The starting design was an antibody Fv seated against a helix and neighbouring loops of a bacterial muconolactone isomerase domain-containing protein. All structures and binding effects described here were predicted by computation, with no experimental measurement behind them.

Target sequence: MASPQLYMAELDLPVPFTQEFISLIPAQRLAIGKLMTAGAVLSISVAADRSKAWTIISAKSEEQAREIISKFPISNMIRYTLRPLFVHETVDMGLPKMSMN

Starting design: VH: EVQLVESGGGVVQPGRSLRLSCAASGFTFSRFYMHWVRQAPGRGLEWVAVIDLGGEVTHYVDSVKGRFTISRDNSKNTLYLQMNSLRAEDTAVYFCASVEYDFYGIKEYWGQGTLVTVSS VL: DIQMTQSPSSLSASVGDRVTITCRASQSIRTILNWYQQKPGKAPNLLIFAASNLQSGVPSRFSGSGSGTEFTLTISSLQPEDFAAYYCLQARSHPYTFGQGTRLEIK

The predicted pose of the binder on its target:
């Protein structure tokens, strides 16, 4: 099995929002939550002006990453670009483990 | 406090014109779709028109197309409805409403309405 | 245009009753349906958006369900202040269209 690759997806959100778009958001949140639990989505961020979202997808190929996005409830209302990542690091908060006594 | 205040209603003869205004305060007017909704006395609600945030896109119910024009002036926080060639069936209370859609849901505000009566 | 047919057109019920109002769309509107309450002499007030999402500040006795062409507003335990007219609105496509309304009277 090929090792998973990370991809940055940059999504263009359809601002200003319509009722049609926001009606899909509950389903979109559920779908993203399942993908995060499965490890297929590592993060999601939305711009303060709502015009863009960024998500990091773990997939074995660009084709698989596109297939994951194609199944988003909002997929027909967005455009996106996909870029493979060479490095992805997150800040370590330095917090102790939460095994509190 | 959010307020939408309609004005410009009155009694007019058929074929005449009226211009309604809706003055907005207490929210960022330019972020909201603006609507006109009317209600004939003792009757149900009828959606009339919408205008987008920048005033570029409008939609109308068929019965008013070509006669009514929705517009907005974001510098004055004011929504307008120019009503030409008025008919008896245009008699109603006219409400303005503002709507913003976001991930948190909907912000929706209504005025209390202004009465337009079209009769001879 | 999408026609919305609302039933019943009027309804009398007692405090504490469970009340159900329905709307049928002439074609699928998915879940893009709002419910409004209007008290006499007042502007409408949004109760539910996207078929089932309760608007902030609306009591939890109100609920909505449905998708496609069939939609239901339920008041689980009717209160005296619920005397009003109720309207559904499809916002799937322009022109937006209301149902003809339901007048709810408290016995």
């Amino acid at each position: 099995m090929a090792s998973p690759q990370l991809y940055m997806a940059e999504l263009d959100l359809p601002v200003p929002f319509t009722q049609e778009f926001i009606s899909l958001i509950p389903a979109q949140r559920l779908a993203i939550g399942k993908l995060m639990t499965a490890g297929a989505v590592l993060s999601i961020s939305v711009a303060a002006d709502r015009s863009k979202a960024w998500t990091i997808i773990s997939a074995k190929s660009e084709e698989q990453a596109r297939e994951i996005i194609s199944k988003f409830p909002i997929s027909n209302m967005i455009r996106y670009t996909l870029r493979p990542l060479f490095v992805h690091e997150t800040v370590d908060m330095g917090l102790p483990k939460m095994s509190m006594n | 406090e959010v307020q939408l205040v309609e004005s410009g209603g009155g009694v007019v003869q058929p074929g005449r014109s009226l211009r309604l205004s809706c003055a907005a305060s207490g929210f960022t007017f330019s972020r909201f779709y603006m609507h006109w909704v009317r209600q004939a006395p003792g009757r149900g609600l009828e959606w009339v028109a919408v205008i987008d945030l920048g005033g570029e896109v409008t939609h109308y119910v068929d019965s008013v197309k070509g006669r009514f024009t929705i517009s907005r002036d974001n510098s004055k926080n004011t929504l307008y409805l120019q009503m030409n060639s008025l008919r008896a069936e245009d008699t109603a209370v006219y409400f303005c409403a503002s709507v913003e859609y976001d991930f948190y849901g909907i912000k929706e505000y209504w005025g209390q309405g202004t009465l337009v009566t079209v009769s001879s | 245009d999408i026609q919305m047919t609302q039933s019943p057109s009027s309804l009398s019920a007692s405090v504490g009753d469970r009340v159900t109002i329905t709307c049928r769309a002439s074609q699928s509107i998915r879940t893009i349906l709002n419910w409004y309450q209007q008290k006499p002499g007042k502007a409408p007030n949004l109760l539910i958006f996207a078929a089932s999402n309760l608007q902030s500040g609306v009591p939890s006795r109100f609920s909505g369900s449905g998708s496609g062409t069939e939609f239901t507003l339920t008041i689980s335990s009717l209160q005296p202040e619920d005397f009003a007219a109720y309207y559904c609105l499809q916002a799937r496509s322009h022109p937006y269209t209301f149902g003809q309304g339901t007048r709810l009277e408290i016995k």

Numbering runs sequentially along each chain. Antibody residues are marked heavy or light, and all others belong to the target.

In CDR-H3, heavy F103 lay against L13, F17, I25, V46 and R50, and heavy D102 formed a salt bridge with R50. Heavy Y101 covered F17, T18, Q19 and I22, heavy I106 also met I22, and heavy L53 rested on P16. The light chain faced the helix: light R30 and R92 formed salt bridges with E20, and light N34 hydrogen-bonded to Q19. Light I32 contacted Q19 and E20, light A91 met Q19, and light A50 met S23.

Each step altered the incumbent, meaning the best design up to that point, and was compared with it.

## Step 1

Heavy L53P+G55S+D102G+F103I made the modelled interaction much weaker, and the changes were discarded. The variant could not be placed reliably on the target. Glycine removed the charge that had paired with R50, while isoleucine replaced the ring lying against F17, I25 and V46. These CDR-H3 losses were plausible causes, but could not be separated from the CDR-H2 changes, one at P16 and one without a lasting contact.

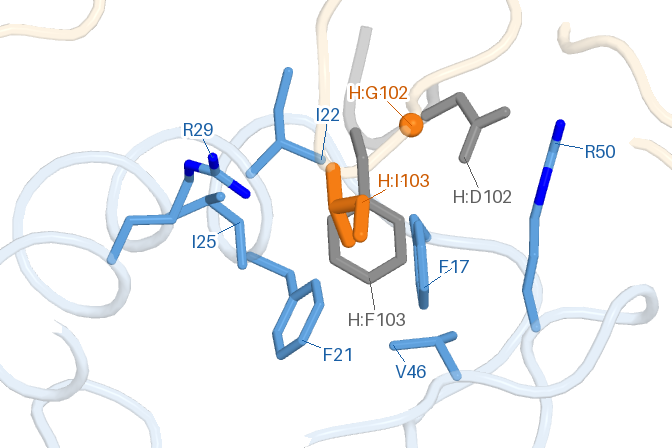
Heavy F103I and D102G near target F17, I25, V46 and R50, with old side chains in gray, new ones in orange and target residues in blue. Each close-up shows one of several predicted models, with close polar atoms joined by dashes; some don't hold up in repeat predictions, and the text doesn't count them.

## Step 2

Heavy F103S+I106L underperformed badly in silico and was dropped. No dependable binding mode emerged. Serine is too small and polar to cover the largely hydrophobic patch under heavy F103, making it a likelier cause than the swap between isomers beside I22.

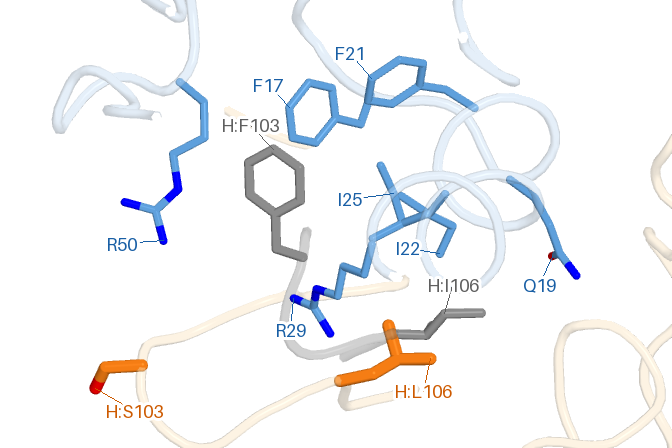
Heavy F103S and I106L, overlaid on the incumbent's pose, near target F17, I22 and I25.

## Step 3

For heavy Y101N+F103I with light T31Y+F49Y, the predicted effect was negative, and the incumbent stayed. Heavy N101 hydrogen-bonded to the F17 backbone and still met F17, T18 and I22, but lost Q19. Heavy I103 kept F17, I25 and V46 and made a backbone hydrogen bond with R29, while losing L13 and R50.

Light Y31 settled against S23, which threonine had only grazed, and framework position 49 still had no persistent contact. The new interactions apparently did not make up for the coverage of two aromatic rings.

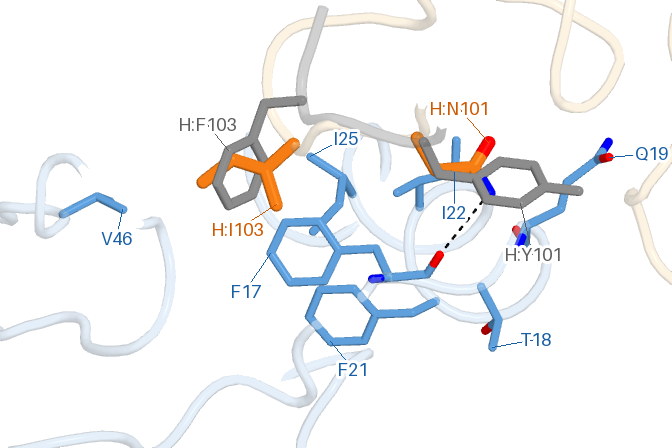
Heavy F103I and Y101N near target F17, T18, Q19, I22, I25 and V46.

## Step 4

With heavy D102N and light I32V, the modelled interaction became far weaker, so neither was kept. The complex had no well-defined arrangement. Asparagine resembles aspartate in shape but cannot form a salt bridge with R50, and valine offers less surface to Q19 and E20. Either loss could have mattered.

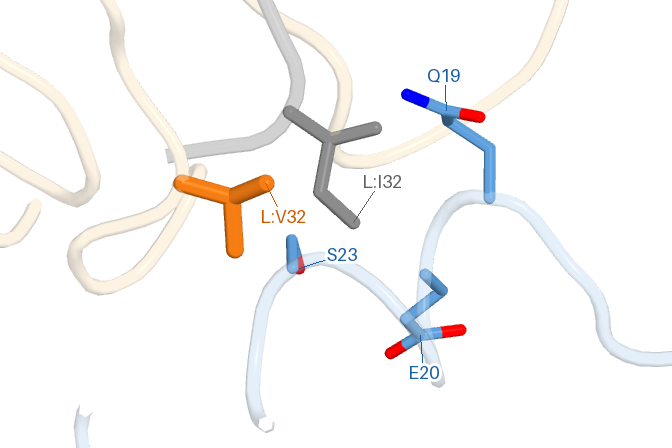
Light I32V beside target Q19, E20 and S23.

## Step 5

Heavy L53R with light R92Y underperformed in silico and was rejected. Heavy R53 still lay against P16, as leucine had. In CDR-L3, however, light Y92 made no lasting contact where arginine had paired with E20. That lost salt bridge was the most visible explanation, although a charged side chain beside the nonpolar P16 may also have been a poor match.

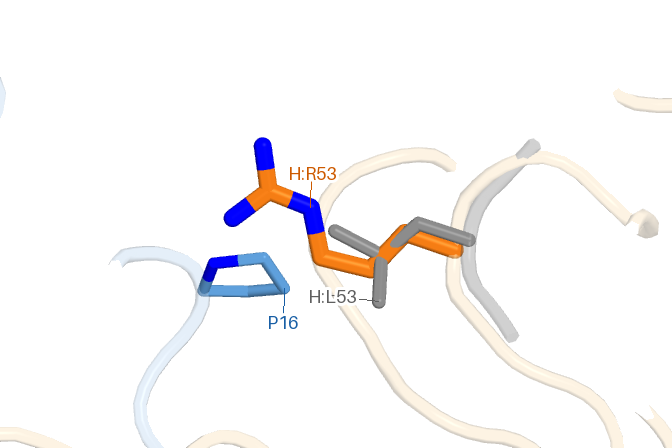
Heavy L53R beside target P16.

## Step 6

Light R30Q+N34A+F49R+N53L had a strongly negative predicted effect and was set aside. Its position on the target was uncertain. Glutamine removed a charge facing E20, and alanine removed the amide that had hydrogen-bonded to Q19. Light F49 had lacked a stable contact and light N53 had only brushed P26, so the polar losses in CDR-L1 were the more obvious suspects.

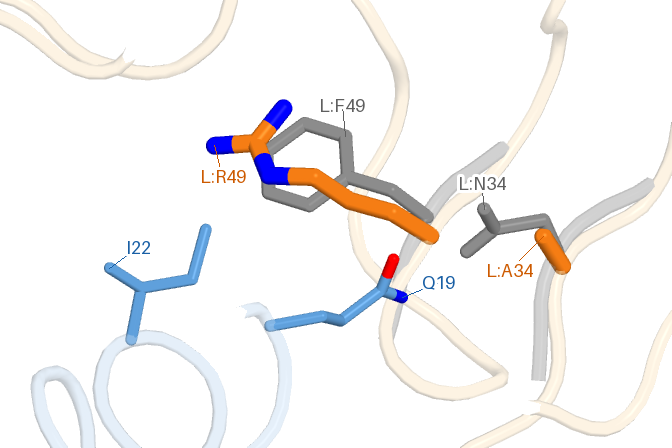
Light F49R and N34A, overlaid on the incumbent's pose, near target Q19 and I22.

## Step 7

Light F49S+R92L greatly weakened the modelled interaction, leaving the incumbent in place. No trustworthy complex was obtained. Leucine, like tyrosine in step 5, could not supply a positive charge to E20. The larger setback here might also have reflected the loss of a framework ring that supported nearby loops without itself holding the target.

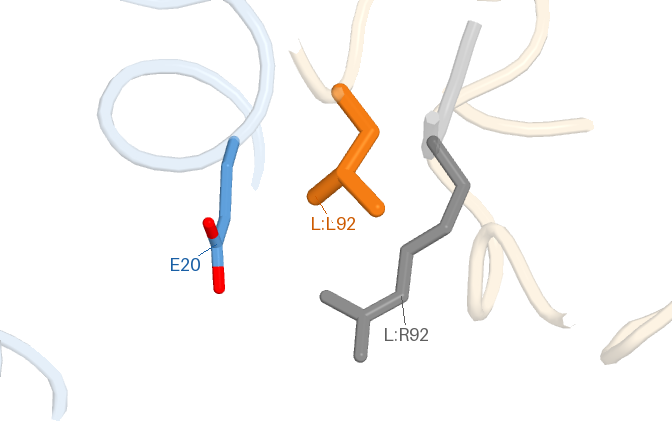
Light R92L beside target E20.

## Step 8

Heavy Y33L+L53Y with light R30H+F49Q underperformed by a wide margin in silico and was not retained. The binding mode was unresolved. Histidine is mostly neutral at physiological pH and probably substituted poorly for arginine at E20. The heavy changes also reshaped the surface facing P16, removing a tyrosine that had skimmed P16, F17 and T18 and adding one next to it.

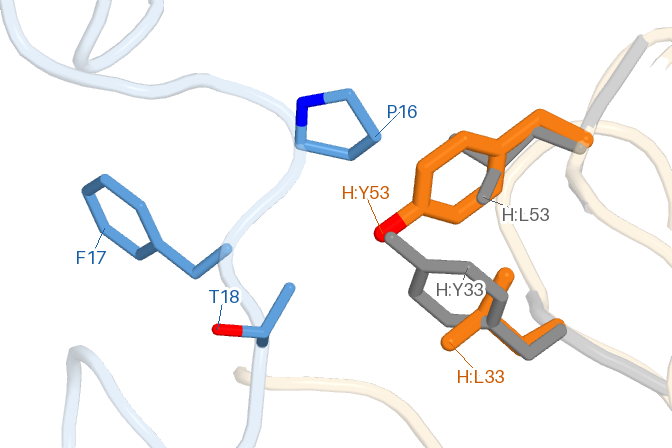
Heavy Y33L and L53Y, overlaid on the incumbent's pose, near target P16, F17 and T18.

## Step 9

The predicted effect of heavy Y33N+D102Q was strongly negative, and both changes were dropped. The variant found no reliable placement. Glutamine was another neutral replacement for the acidic partner of R50, consistent with a need for that charge. Shortening heavy Y33 in CDR-H1 could also have withdrawn its slight contact with the P16–T18 loop.

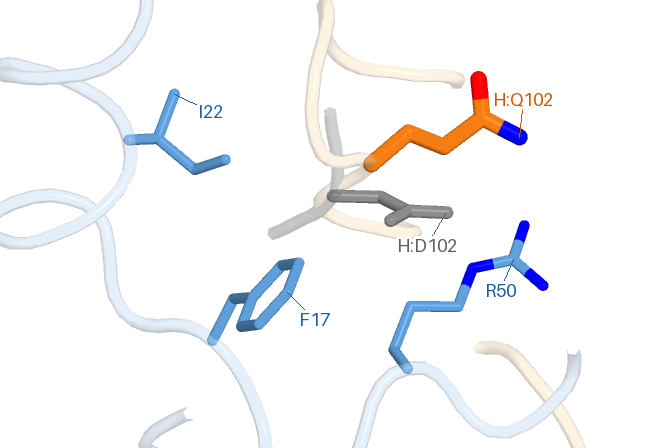
Heavy D102Q near target F17, I22 and R50.

## Step 10

Heavy Y33Q+Y101K+D102S with light F49G made the modelled interaction far weaker and was discarded. Its contacts could not be assigned with confidence. The variant lacked both tyrosines facing the target loop, the charge paired with R50 and a framework ring. With so much removed together, the cause could not be localized.

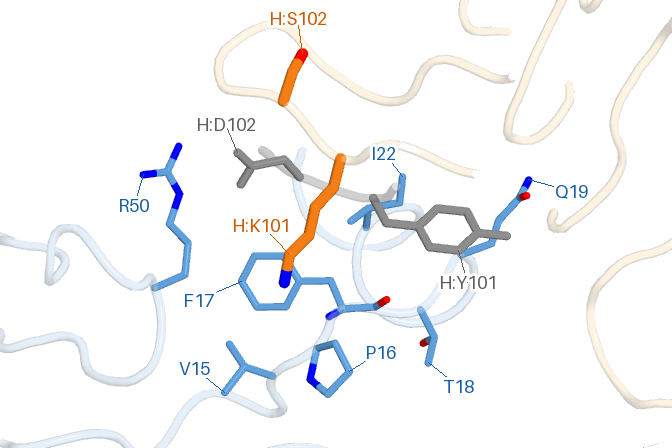
Heavy Y101K and D102S, overlaid on the incumbent's pose, near target F17, T18, Q19, I22 and R50.

## Step 11

Heavy Y33L+Y101K underperformed severely in silico, and the incumbent stood. No credible binding geometry appeared, although every salt-bridging residue remained. This pointed to one or both tyrosines as important in their own right. A flexible, charged lysine seemed ill suited to replace the flat ring spanning F17, T18, Q19 and I22.

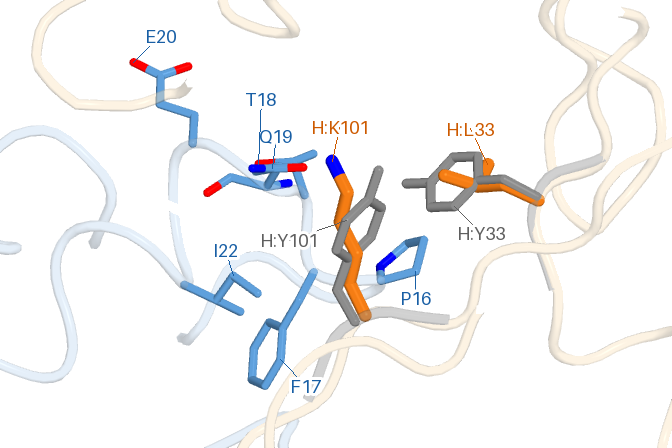
Heavy Y101K and Y33L, overlaid on the incumbent's pose, near target P16, F17, T18, Q19 and I22.

## Step 12

Light I32L+L33I strengthened the modelled interaction, and the variant became the incumbent. Light L32 lay against Q19 and E20 just as isoleucine had, and position 33 remained at the fringe of Q19. The contacts therefore did not explain the gain. Moving the side-chain branch points may have improved the fit of CDR-L1 against the helix.

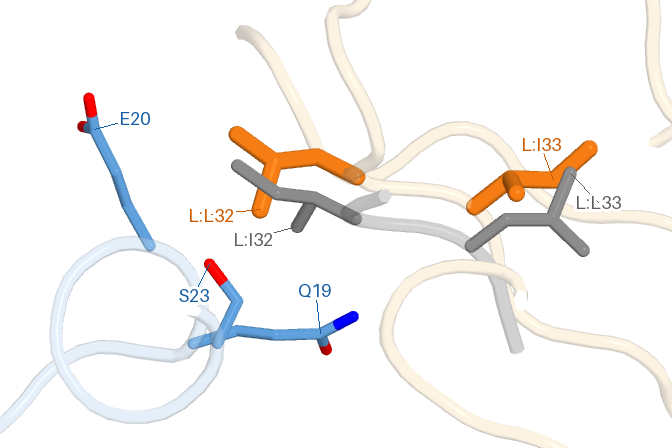
Light I32L and L33I near target Q19, E20 and S23.

## Step 13

For heavy Y101L+D102N+F103S with light L32F, the predicted effect was large and negative, so the set was rejected. The variant could not be confidently positioned. It had lost both central CDR-H3 rings and the charge between them, which had together engaged F17, I22, I25, V46 and R50. Any effect of the bulkier light F32 beside Q19 and E20 was obscured by those losses.

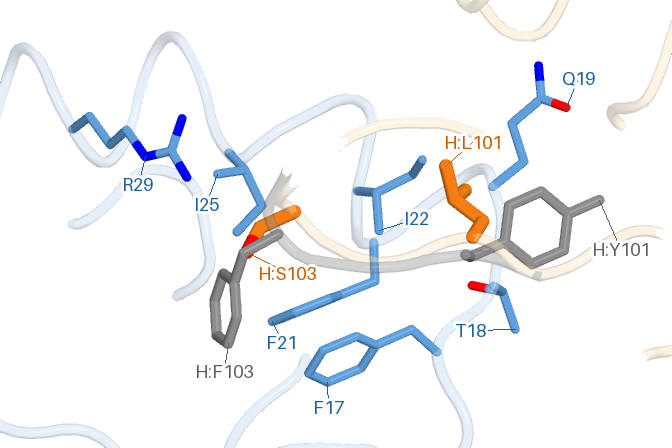
Heavy F103S and Y101L, overlaid on the incumbent's pose, near target F17, T18, Q19, I22 and I25.

## Step 14

Heavy L53P with light R30K outperformed the incumbent in silico and replaced it. Proline kept the contact with P16, and lysine preserved the salt bridge with E20. The unchanged heavy Y33 now lay against P16 and hydrogen-bonded to the backbone of P16 and F17, while light A50 loosened from S23.

A compact, rigid proline may have let the target loop approach heavy Y33, though neither change was tested alone. Its presence here also suggested that the setback in step 1 arose from the accompanying changes.

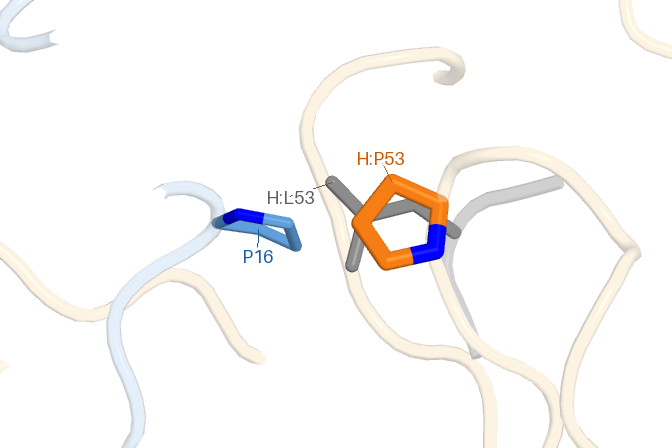
Heavy L53P beside target P16.

## Step 15

Heavy F103S with light K30L+L32V+Q55A left the modelled interaction much weaker and was not adopted. No convincing placement remained. Serine again removed the ring over F17, I25, V46 and R50, leucine removed a charge at E20, and valine shortened the side chain against Q19 and E20. Light Q55 had made no regular contact, so its replacement was the least likely cause.

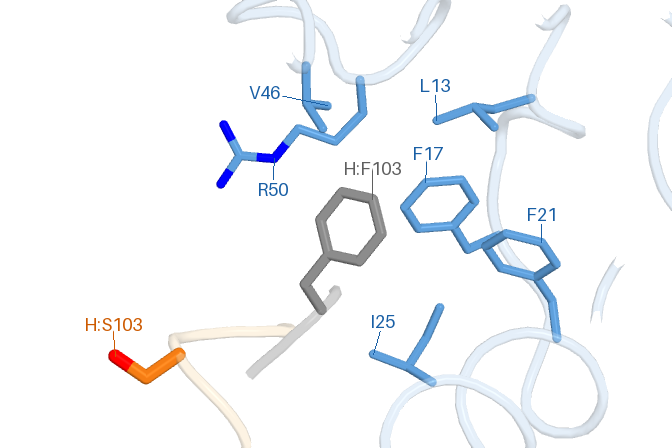
Heavy F103S, overlaid on the incumbent's pose, near target L13, F17, I25, V46 and R50.

## Step 16

The predicted effect of heavy Y104H+K107T with light F49M+A50V was positive, and all were carried forward. In CDR-L2, light V50 sat against Q19 and S23, which alanine had only skimmed. The unchanged heavy I106 also gained contact with Q19.

Heavy H104 and light M49 gave up marginal contacts with R29 and Q19, respectively, and heavy position 107 stayed clear of the target. Better filling of the space beside the helix by valine was a reasonable explanation, but indirect effects of the other changes remained possible.

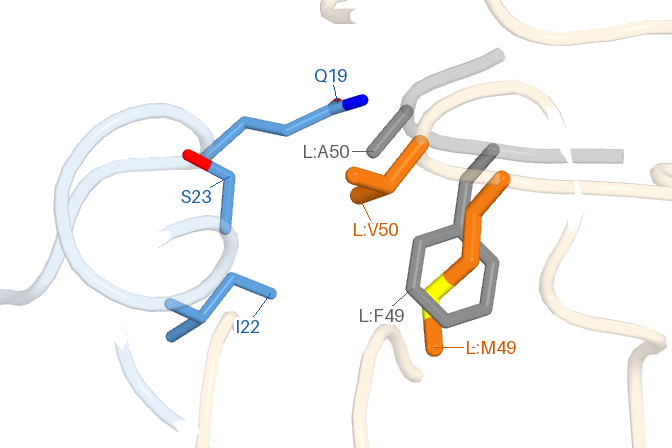
Light A50V and F49M near target Q19, I22 and S23.

## Step 17

Heavy Y101R with light K30F+V50I+A91D underperformed markedly in silico and was discarded. The binding mode could not be established. Arginine replaced the ring spanning F17 to I22, and phenylalanine removed a charge facing E20. Aspartate introduced a negative charge at the edge of Q19, close to the acidic E20, and isoleucine may have crowded Q19 and S23. Their individual effects were unknown.

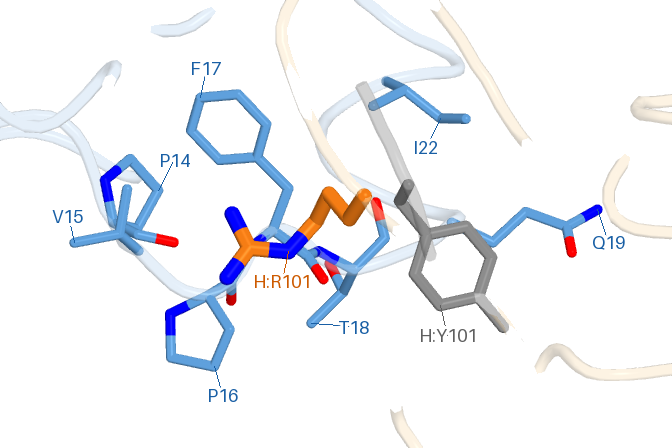
Heavy Y101R, overlaid on the incumbent's pose, near target P16, F17, T18, Q19 and I22.

## Final design and target preferences

The best design was that of step 16, carrying heavy L53P+Y104H+K107T and light R30K+I32L+L33I+F49M+A50V. It far outperformed the starting design in silico, and its interface was modelled with confidence.

Final design: VH: EVQLVESGGGVVQPGRSLRLSCAASGFTFSRFYMHWVRQAPGRGLEWVAVIDPGGEVTHYVDSVKGRFTISRDNSKNTLYLQMNSLRAEDTAVYFCASVEYDFHGITEYWGQGTLVTVSS VL: DIQMTQSPSSLSASVGDRVTITCRASQSIKTLINWYQQKPGKAPNLLIMVASNLQSGVPSRFSGSGSGTEFTLTISSLQPEDFAAYYCLQARSHPYTFGQGTRLEIK

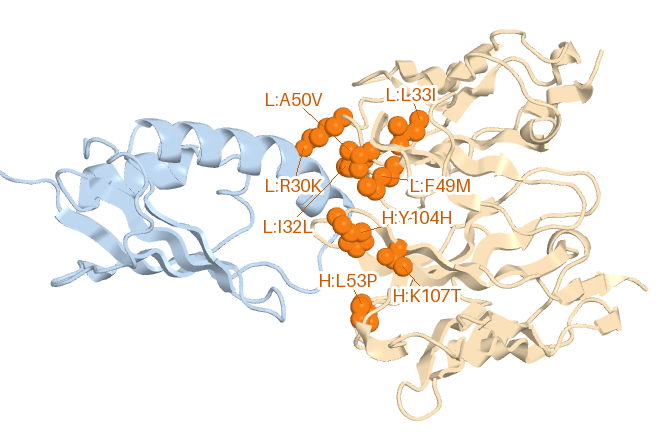
The final complex, with the target in pale blue, the binder in pale orange and side chains differing from the start as orange spheres.

The predictions favored an aromatic–acidic–aromatic core in CDR-H3: heavy Y101 across F17, T18, Q19 and I22, heavy D102 paired with R50, and heavy F103 against F17, I25, V46 and R50. At the target loop, they favored heavy Y33 hydrogen-bonding to the P16 and F17 backbone, with a compact nonpolar heavy P53 on P16.

Along the helix, the preferred arrangement was a positive side chain at light 30 for E20 and the amide of light N34 for Q19. Medium-sized aliphatic residues completed the surface: light L32 against Q19 and E20, light V50 against Q19 and S23, and heavy I106 against Q19. Keeping light R92 was also favored, although its salt bridge was not among the final contacts.

Because changes always came in combination, these preferences were inferred from patterns. The predictions argued against removing the rings at heavy 33, 101 or 103, neutralizing heavy D102, stripping positive charge from around E20, or combining such losses in one design.